# Antibody Fv design against a DUF2007 domain

The binder, an antibody Fv, covers a mostly helical surface of a DUF2007 domain-containing protein from Flavobacteriaceae, where hydrophobic side chains lie among serines, glutamines and glutamates. All structures and effects on binding here are computed, and none has been tested by experiment.

Target: MKDFEKIFEGSSIAAQQIVSILEENNIEPIIKDETESGRLAGFAPKIINNVQVFVHKNELDKGKAIVTSFEQENV

Starting design: VH: QVQLQESGPGLVAPSQSLSITCTVSGFSLNLFGVNWVRQPPGKGLEWLGMISLFGNTGYNSALKSRLSISKDNSKSQVFLKMNSLHTDDTARYYCARLLFGSASYWGQGTTLTVSS VL: DIVLTQSPASLSASVGETVTITCRASGNIGKFLAWYQQKQGKSPQLLVYSVYLLADGVPSRFSGSGSGTQYSLKINSLQPEDFGSYYCQHFIKGRVTFGGGTKLEIK

Backbone model:
Amino acid sequence: MKDFEKIFEGSSIAAQQIVSILEENNIEPIIKDETESGRLAGFAPKIINNVQVFVHKNELDKGKAIVTSFEQENV
Amino acid sequence: QVQLQESGPGLVAPSQSLSITCTVSGFSLNLFGVNWVRQPPGKGLEWLGMISLFGNTGYNSALKSRLSISKDNSKSQVFLKMNSLHTDDTARYYCARLLFGSASYWGQGTTLTVSS
Amino acid sequence: DIVLTQSPASLSASVGETVTITCRASGNIGKFLAWYQQKQGKSPQLLVYSVYLLADGVPSRFSGSGSGTQYSLKINSLQPEDFGSYYCQHFIKGRVTFGGGTKLEIK
Repeated sequence: MKDFEKIFEGSSIAAQQIVSILEENNIEPIIKDETESGRLAGFAPKIINNVQVFVHKNELDKGKAIVTSFEQENV
Repeated sequence: QVQLQESGPGLVAPSQSLSITCTVSGFSLNLFGVNWVRQPPGKGLEWLGMISLFGNTGYNSALKSRLSISKDNSKSQVFLKMNSLHTDDTARYYCARLLFGSASYWGQGTTLTVSS
Repeated sequence: DIVLTQSPASLSASVGETVTITCRASGNIGKFLAWYQQKQGKSPQLLVYSVYLLADGVPSRFSGSGSGTQYSLKINSLQPEDFGSYYCQHFIKGRVTFGGGTKLEIK
């Protein structure tokens, strides 16, 4: 958690791709799956488009480059 | 470990069709797209097209009318078809995972010769 | 469609020299430029991505630079294993373009 910054937030599929690419580049991410919402008194459906990916600040340039390129290639 | 391997006919006559299969391992076609690139003898690299994880395709605009790319996710295979072959289509054909920000992964390539 | 023009098309240099290869884009491509090395008889290998980031295992004598439409690959202290062909590459929205290539011969 300390010295980590968020580089991506989005769908489970997109997060899986980004994590796979990060790991291939020897970058170990922290993943937060924020799919639950307690704010709506437990009525909120599971939101699969709320996965957050964090990298250590020392990997931030590469991490941002990977996410930016993924976003340009993804459709 | 990520691997790609091309398999094709080697020799084909002009006006016929080419079919090449790319078999992948170490990653899922449900998560990553695959690109096709060719290289004529002694010449540079030419991108042919790609198929995305969702099955959407993109093609080199100069070759689009002759190209078709498809896949079978369950068999980990991607297929390149090229119609109306010319002798100028003689080249080494590669399948590759070219997505930005990762180590690139290329097959060894398979040589196609278009000759009578 | 973006066109990438590499120069020079070929070049000879001695071991220990510093060489620079250029890639000019027909429009602004930002950071979406990579460099590949291809040794004789082998598949291409990624050297540089996002203009300046070295791929894993690439020696620090390689460096990339540029912005807008002008990009360069620099090789300091040329080694015998550096001979081969070099390609710049651009991609956007699922479309890929390669430069025409630069053949580097070591004297």

Numbering is sequential along each chain. Each round modifies the template, the best design so far, which is initially the starting design.

## Round 1

Isoleucine in place of heavy-chain Leu31, with glycine in place of light-chain Ile92, is a predicted loss for binding. In the template, Leu31's backbone hydrogen-bonds to target Gln17, and Ile92 grazes target Gln72. The variant cannot be placed reliably, so its contacts are unknown.

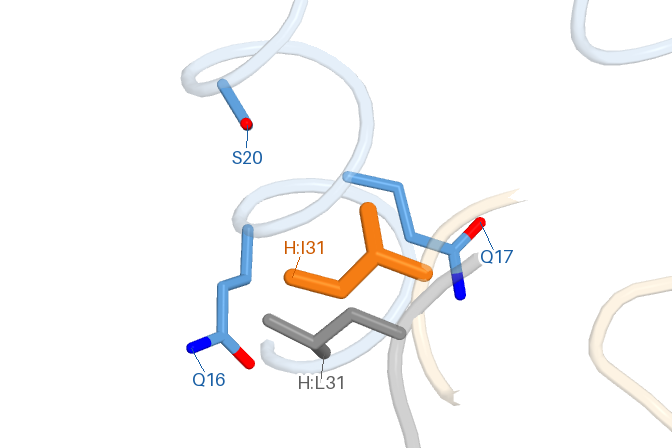
Isoleucine in place of heavy-chain Leu31 near target Gln16, Gln17 and Ser20, with the old side chain gray, the new orange and the target blue. The close-ups each come from a single predicted structure, whose polar contacts are dashed; the description keeps to bonds found in a majority of the models.

## Round 2

If methionine replaces heavy-chain Phe32 and glutamate replaces light-chain Gly94, binding is likely to be much poorer. Phe32, in CDR-H1, rests on target Ser20 and Ile21, while Gly94 skirts target Gln72 and Glu73. No dependable pose emerges. Losing the ring or adding an acid near Glu73 could be responsible.

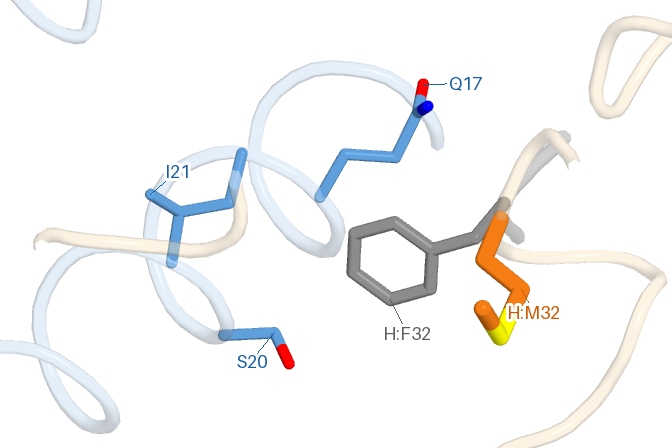
Methionine in place of heavy-chain Phe32, overlaid on the template pose, with target Gln17, Ser20 and Ile21.

## Round 3

Tyrosine in place of heavy-chain Leu31, with glutamine in place of heavy-chain Arg97, produces much looser predicted binding than the template. Arg97 forms a salt bridge with target Glu24, which neutral glutamine cannot keep. The variant's placement is uncertain, and the bulky tyrosine may also contribute.

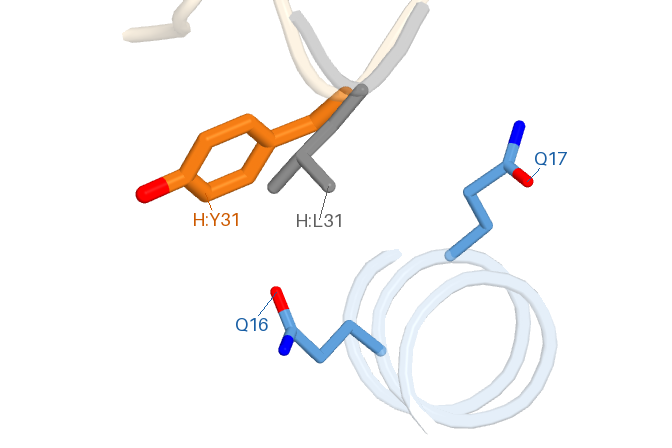
Tyrosine in place of heavy-chain Leu31, overlaid on the template pose, with target Gln16 and Gln17.

## Round 4

Aspartate in place of heavy-chain Phe32, with histidine in place of heavy-chain Leu53, is a large predicted loss for binding. Leu53 lies against target Gln17, and Phe32 covers target Ser20 and Ile21. A charge beside hydrophobic Ile21 is plausibly costly, though no reliable pose confirms this.

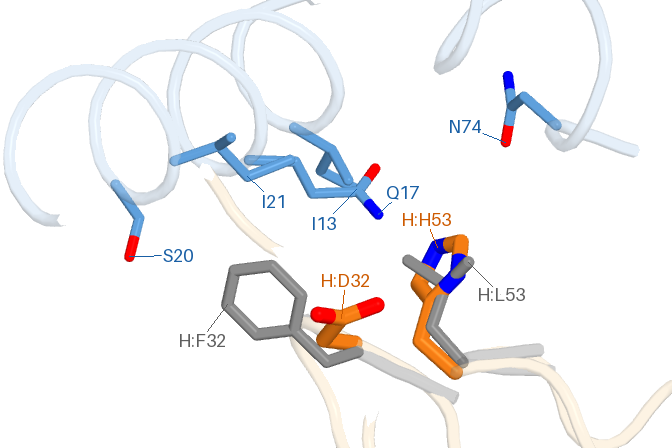
Histidine and aspartate in place of heavy-chain Leu53 and Phe32, overlaid on the template pose, with target Ile13, Gln17, Ser20, Ile21 and Asn74.

## Round 5

If tyrosine replaces heavy-chain Phe32 and alanine replaces heavy-chain Gly101, binding is likely to be better. Tyrosine keeps the packing against target Ser20 and Ile21 and adds a hydrogen bond to Ser20. Alanine, in CDR-H3, settles against target Ile66, which glycine hardly reaches. Heavy-chain Phe54 and Leu99 also gain contact with target Ile13 and Ile21, respectively. Both substitutions enter the template.

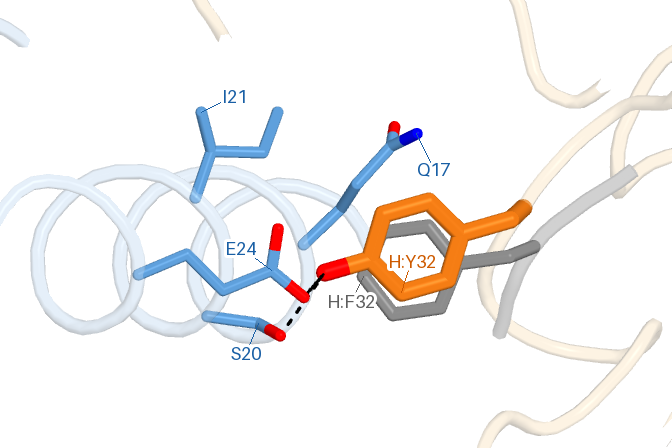
Tyrosine in place of heavy-chain Phe32, with target Gln17, Ser20, Ile21 and Glu24.

## Round 6

Glycine in place of light-chain Ile92 produces looser predicted binding than the template. Both residues only brush target Gln72, and heavy-chain Leu53 gains packing against target Gln17, so contacts do not explain the loss. Glycine may make CDR-L3 too flexible.

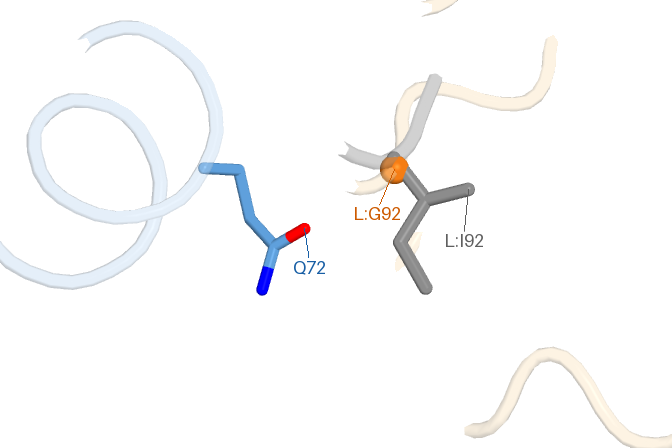
Glycine in place of light-chain Ile92, with target Gln72.

## Round 7

Valine in place of heavy-chain Tyr32 is a large predicted loss for binding. The variant has no trustworthy pose. Valine lacks a hydroxyl to bond with target Ser20 and is probably too short to cover target Ile21 as the ring does.

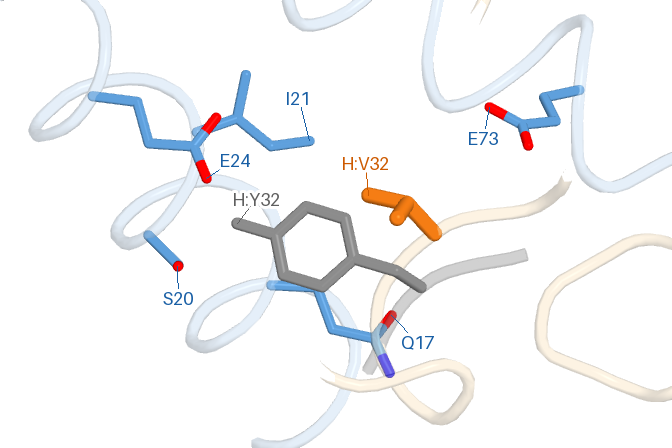
Valine in place of heavy-chain Tyr32, with target Gln17, Ser20, Ile21, Glu24 and Glu73.

## Round 8

If phenylalanine replaces heavy-chain Tyr32 and valine replaces heavy-chain Met50, binding is likely to be much poorer. The pair removes the hydroxyl near target Ser20 and shortens a side chain that lies against target Glu73. With the pose uncertain, either change could matter.

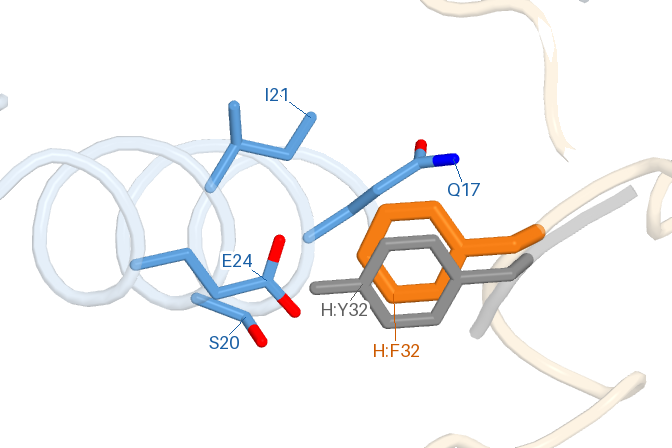
Phenylalanine in place of heavy-chain Tyr32, with target Gln17, Ser20, Ile21 and Glu24.

## Round 9

Alanine in place of both heavy-chain Phe100 and light-chain Phe32 produces predicted binding about equivalent to the template's. Position 100 stops packing against target Ser69 but keeps its backbone hydrogen bond there. Light-chain position 32 loses target Thr68 and Gln72. Neither ring seems essential in this pose, and the template is unchanged.

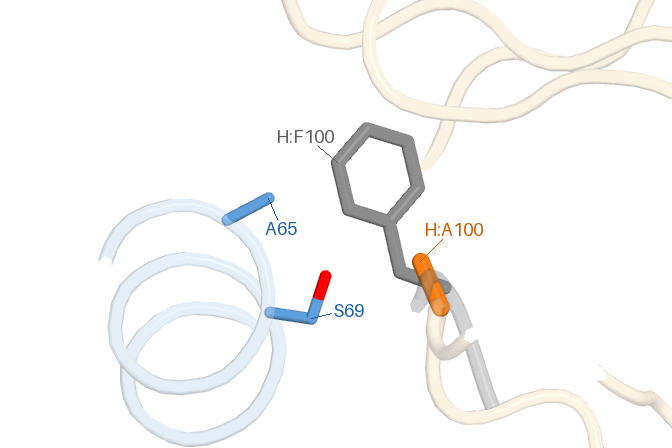
Alanine in place of heavy-chain Phe100, with target Ala65 and Ser69.

## Round 10

Serine in place of heavy-chain Ala101 is a predicted loss for binding. Both sit against target Ile66, but a polar hydroxyl probably suits that hydrophobic neighbor less well than a plain methyl group.

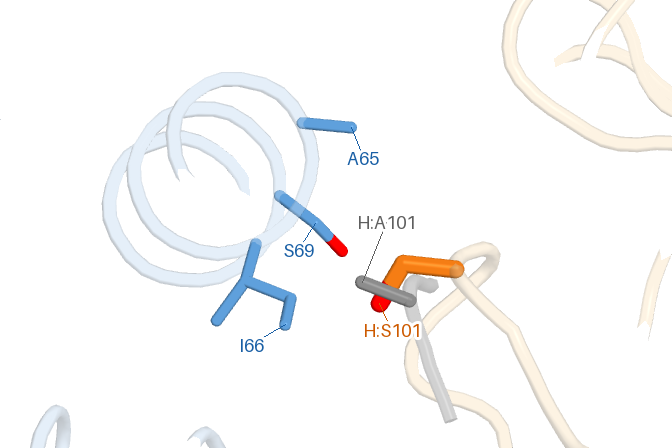
Serine in place of heavy-chain Ala101, with target Ala65, Ile66 and Ser69.

## Round 11

If lysine replaces light-chain Phe32, binding is likely to be comparable. Lysine loses target Thr68 but still lies along target Gln72, where its methylene groups may stand in for the ring. The template keeps phenylalanine.

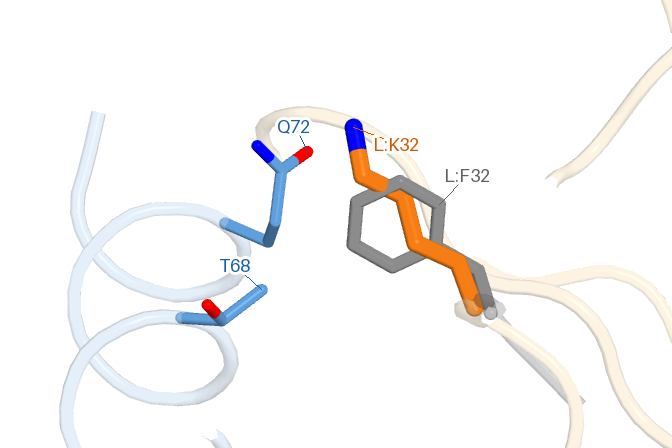
Lysine in place of light-chain Phe32, with target Thr68 and Gln72.

## Round 12

Phenylalanine in place of heavy-chain Leu53 produces much the same predicted binding as the template. The larger CDR-H2 residue turns glancing contacts with target Gln17, Phe70 and Asn74 into packing. However, heavy-chain Leu31 loses its hydrogen bond to Gln17, and heavy-chain Tyr32 its packing against target Ser20. These effects may cancel, and leucine stays.

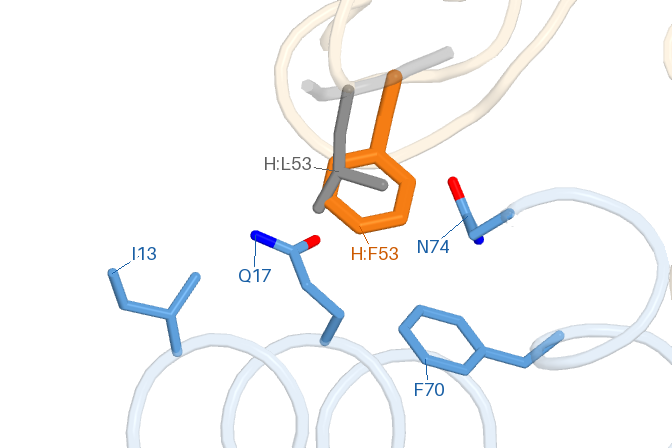
Phenylalanine in place of heavy-chain Leu53, with target Ile13, Gln17, Phe70 and Asn74.

## Round 13

Glycine in place of heavy-chain Leu53, with tyrosine in place of light-chain Asp56, is predicted to be roughly binding-neutral. Both original residues only skim the target, which may explain the tolerance. Glycine grazes target Asn74, and tyrosine finds no lasting partner. Neither is carried forward.

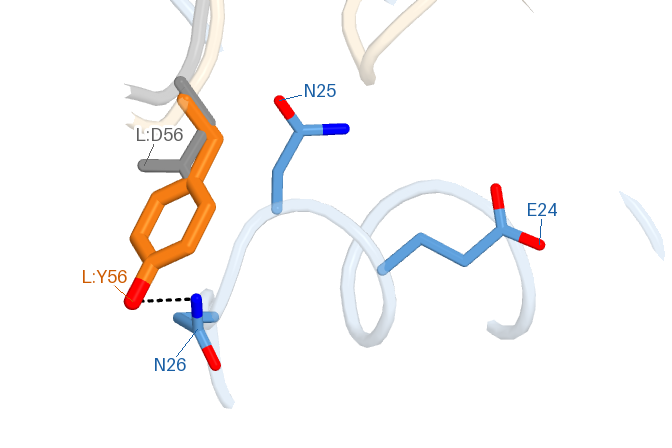
Tyrosine in place of light-chain Asp56, with target Glu24, Asn25 and Asn26.

## Round 14

If valine replaces heavy-chain Gly33 and leucine replaces light-chain Tyr49, binding is likely to be much poorer. Gly33 lightly touches target Glu73, and the framework residue Tyr49 rests on target Ala65. The variant cannot be positioned confidently. Valine may crowd its surroundings, or leucine may fall short of Ala65.

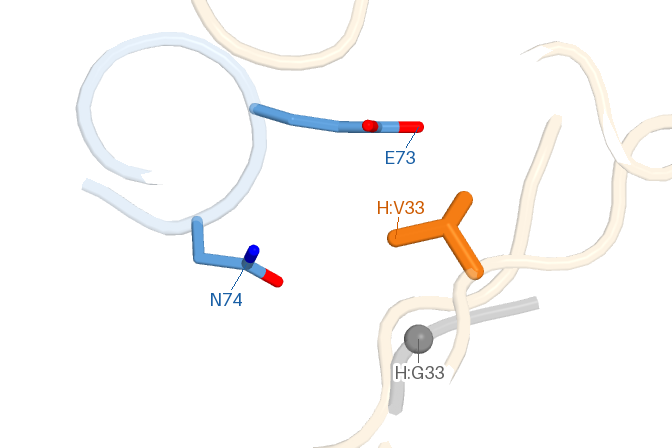
Valine in place of heavy-chain Gly33, with target Glu73 and Asn74.

## Round 15

Isoleucine in place of light-chain Phe32 produces much tighter predicted binding than the template. This CDR-L1 position still meets target Thr68 and Gln72, but the pose shifts. Heavy-chain Leu31 trades target Gln16 and Gln17 for Ser20 and Ile21, while heavy-chain Tyr32 gives up its hydrogen bond to Ser20 and engages target Glu24. A compact, branched side chain may allow a fit that phenylalanine, lysine and alanine do not. Isoleucine joins the template.

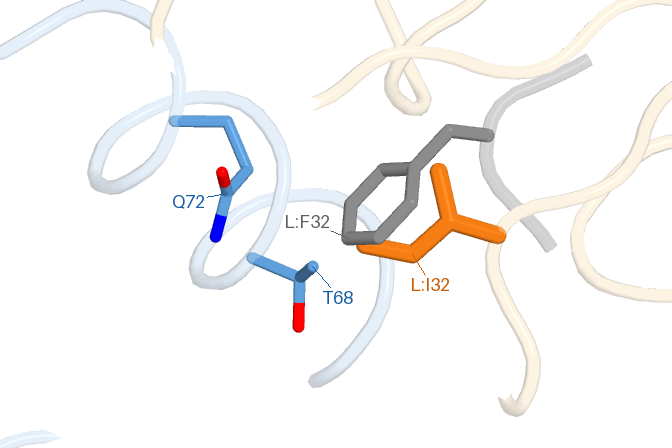
Isoleucine in place of light-chain Phe32, with target Thr68 and Gln72.

## Round 16

Histidine in place of heavy-chain Leu53, with glycine in place of light-chain Ile92, is a large predicted loss for binding. Leu53 now lies against target Phe70 and Glu73, with a backbone hydrogen bond to the latter. Histidine keeps Phe70 and bonds to target Gln17 but loses Glu73. Position 92 still only brushes target Gln72, yet glycine alone is unfavorable in round 6, so the cost may be shared.

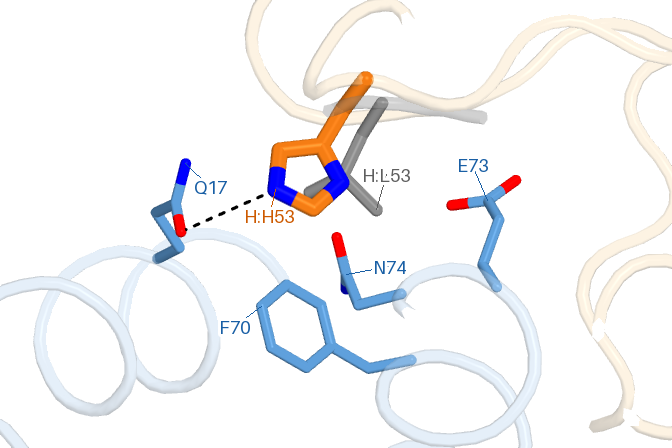
Histidine in place of heavy-chain Leu53, with target Gln17, Phe70, Glu73 and Asn74.

## Round 17

If asparagine replaces heavy-chain Phe54, binding is likely to be much poorer. The ring covers target Phe70, Glu73 and Asn74, whereas the small, polar asparagine holds no steady contact. The pose shifts and heavy-chain Leu31 and Tyr32 regain their earlier hydrogen bonds, suggesting that Phe54 anchors the newer arrangement.

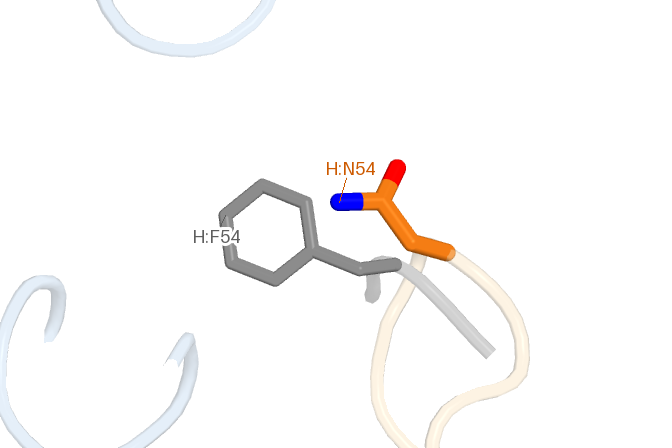
Asparagine in place of heavy-chain Phe54, with the template overlaid on the new pose and no target residue near enough to draw.

## Round 18

Phenylalanine in place of heavy-chain Tyr32, with isoleucine in place of heavy-chain Leu98, produces looser predicted binding than the template. Phenylalanine rests on target Gln17, Ser20 and Ile21 but lacks tyrosine's hydrogen bonds to target Glu24 and Asn25. Isoleucine loses leucine's contact with target Glu73. Either loss could account for the result.

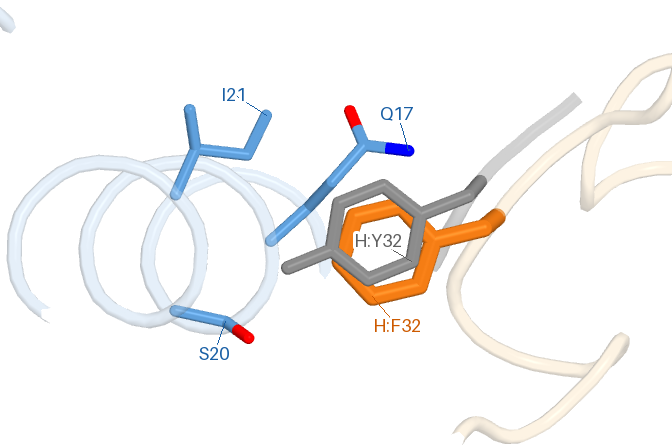
Phenylalanine in place of heavy-chain Tyr32, with the template overlaid on the new pose beside target Gln17, Ser20 and Ile21.

## The final design and what the target wants

The best design comes from round 15 and is predicted to bind far better than the start. It carries forward heavy-chain Tyr32 and Ala101 and light-chain Ile32.

Final design: VH: QVQLQESGPGLVAPSQSLSITCTVSGFSLNLYGVNWVRQPPGKGLEWLGMISLFGNTGYNSALKSRLSISKDNSKSQVFLKMNSLHTDDTARYYCARLLFASASYWGQGTTLTVSS VL: DIVLTQSPASLSASVGETVTITCRASGNIGKILAWYQQKQGKSPQLLVYSVYLLADGVPSRFSGSGSGTQYSLKINSLQPEDFGSYYCQHFIKGRVTFGGGTKLEIK

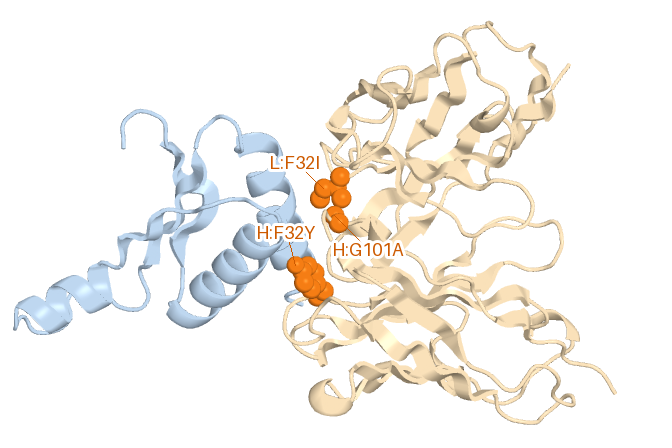
The final complex, with the target pale blue, the binder pale orange and side chains that differ from the start as orange spheres.

The predictions favor tyrosine at heavy-chain 32, where it covers target Ile21 and hydrogen-bonds to target Glu24 and Asn25. They also favor phenylalanine at heavy-chain 54 against target Phe70, isoleucine at light-chain 32 against target Thr68 and Gln72, and small, nonpolar alanine at heavy-chain 101. Backbone hydrogen bonds to target Ser69, Gln72 and Glu73 support this packing.

The substitutions to avoid are valine at heavy-chain 32, small polar residues at heavy-chain 54 or 101, and glycine at light-chain 92. Heavy-chain Leu31, Gly33, Met50, Arg97 and Leu98 and light-chain Tyr49 and Gly94 are safest kept, though that evidence comes only from paired substitutions. Tolerance at heavy-chain 53 and 100 is seen only before the pose shifts, and both positions make hydrophobic contacts in the final model.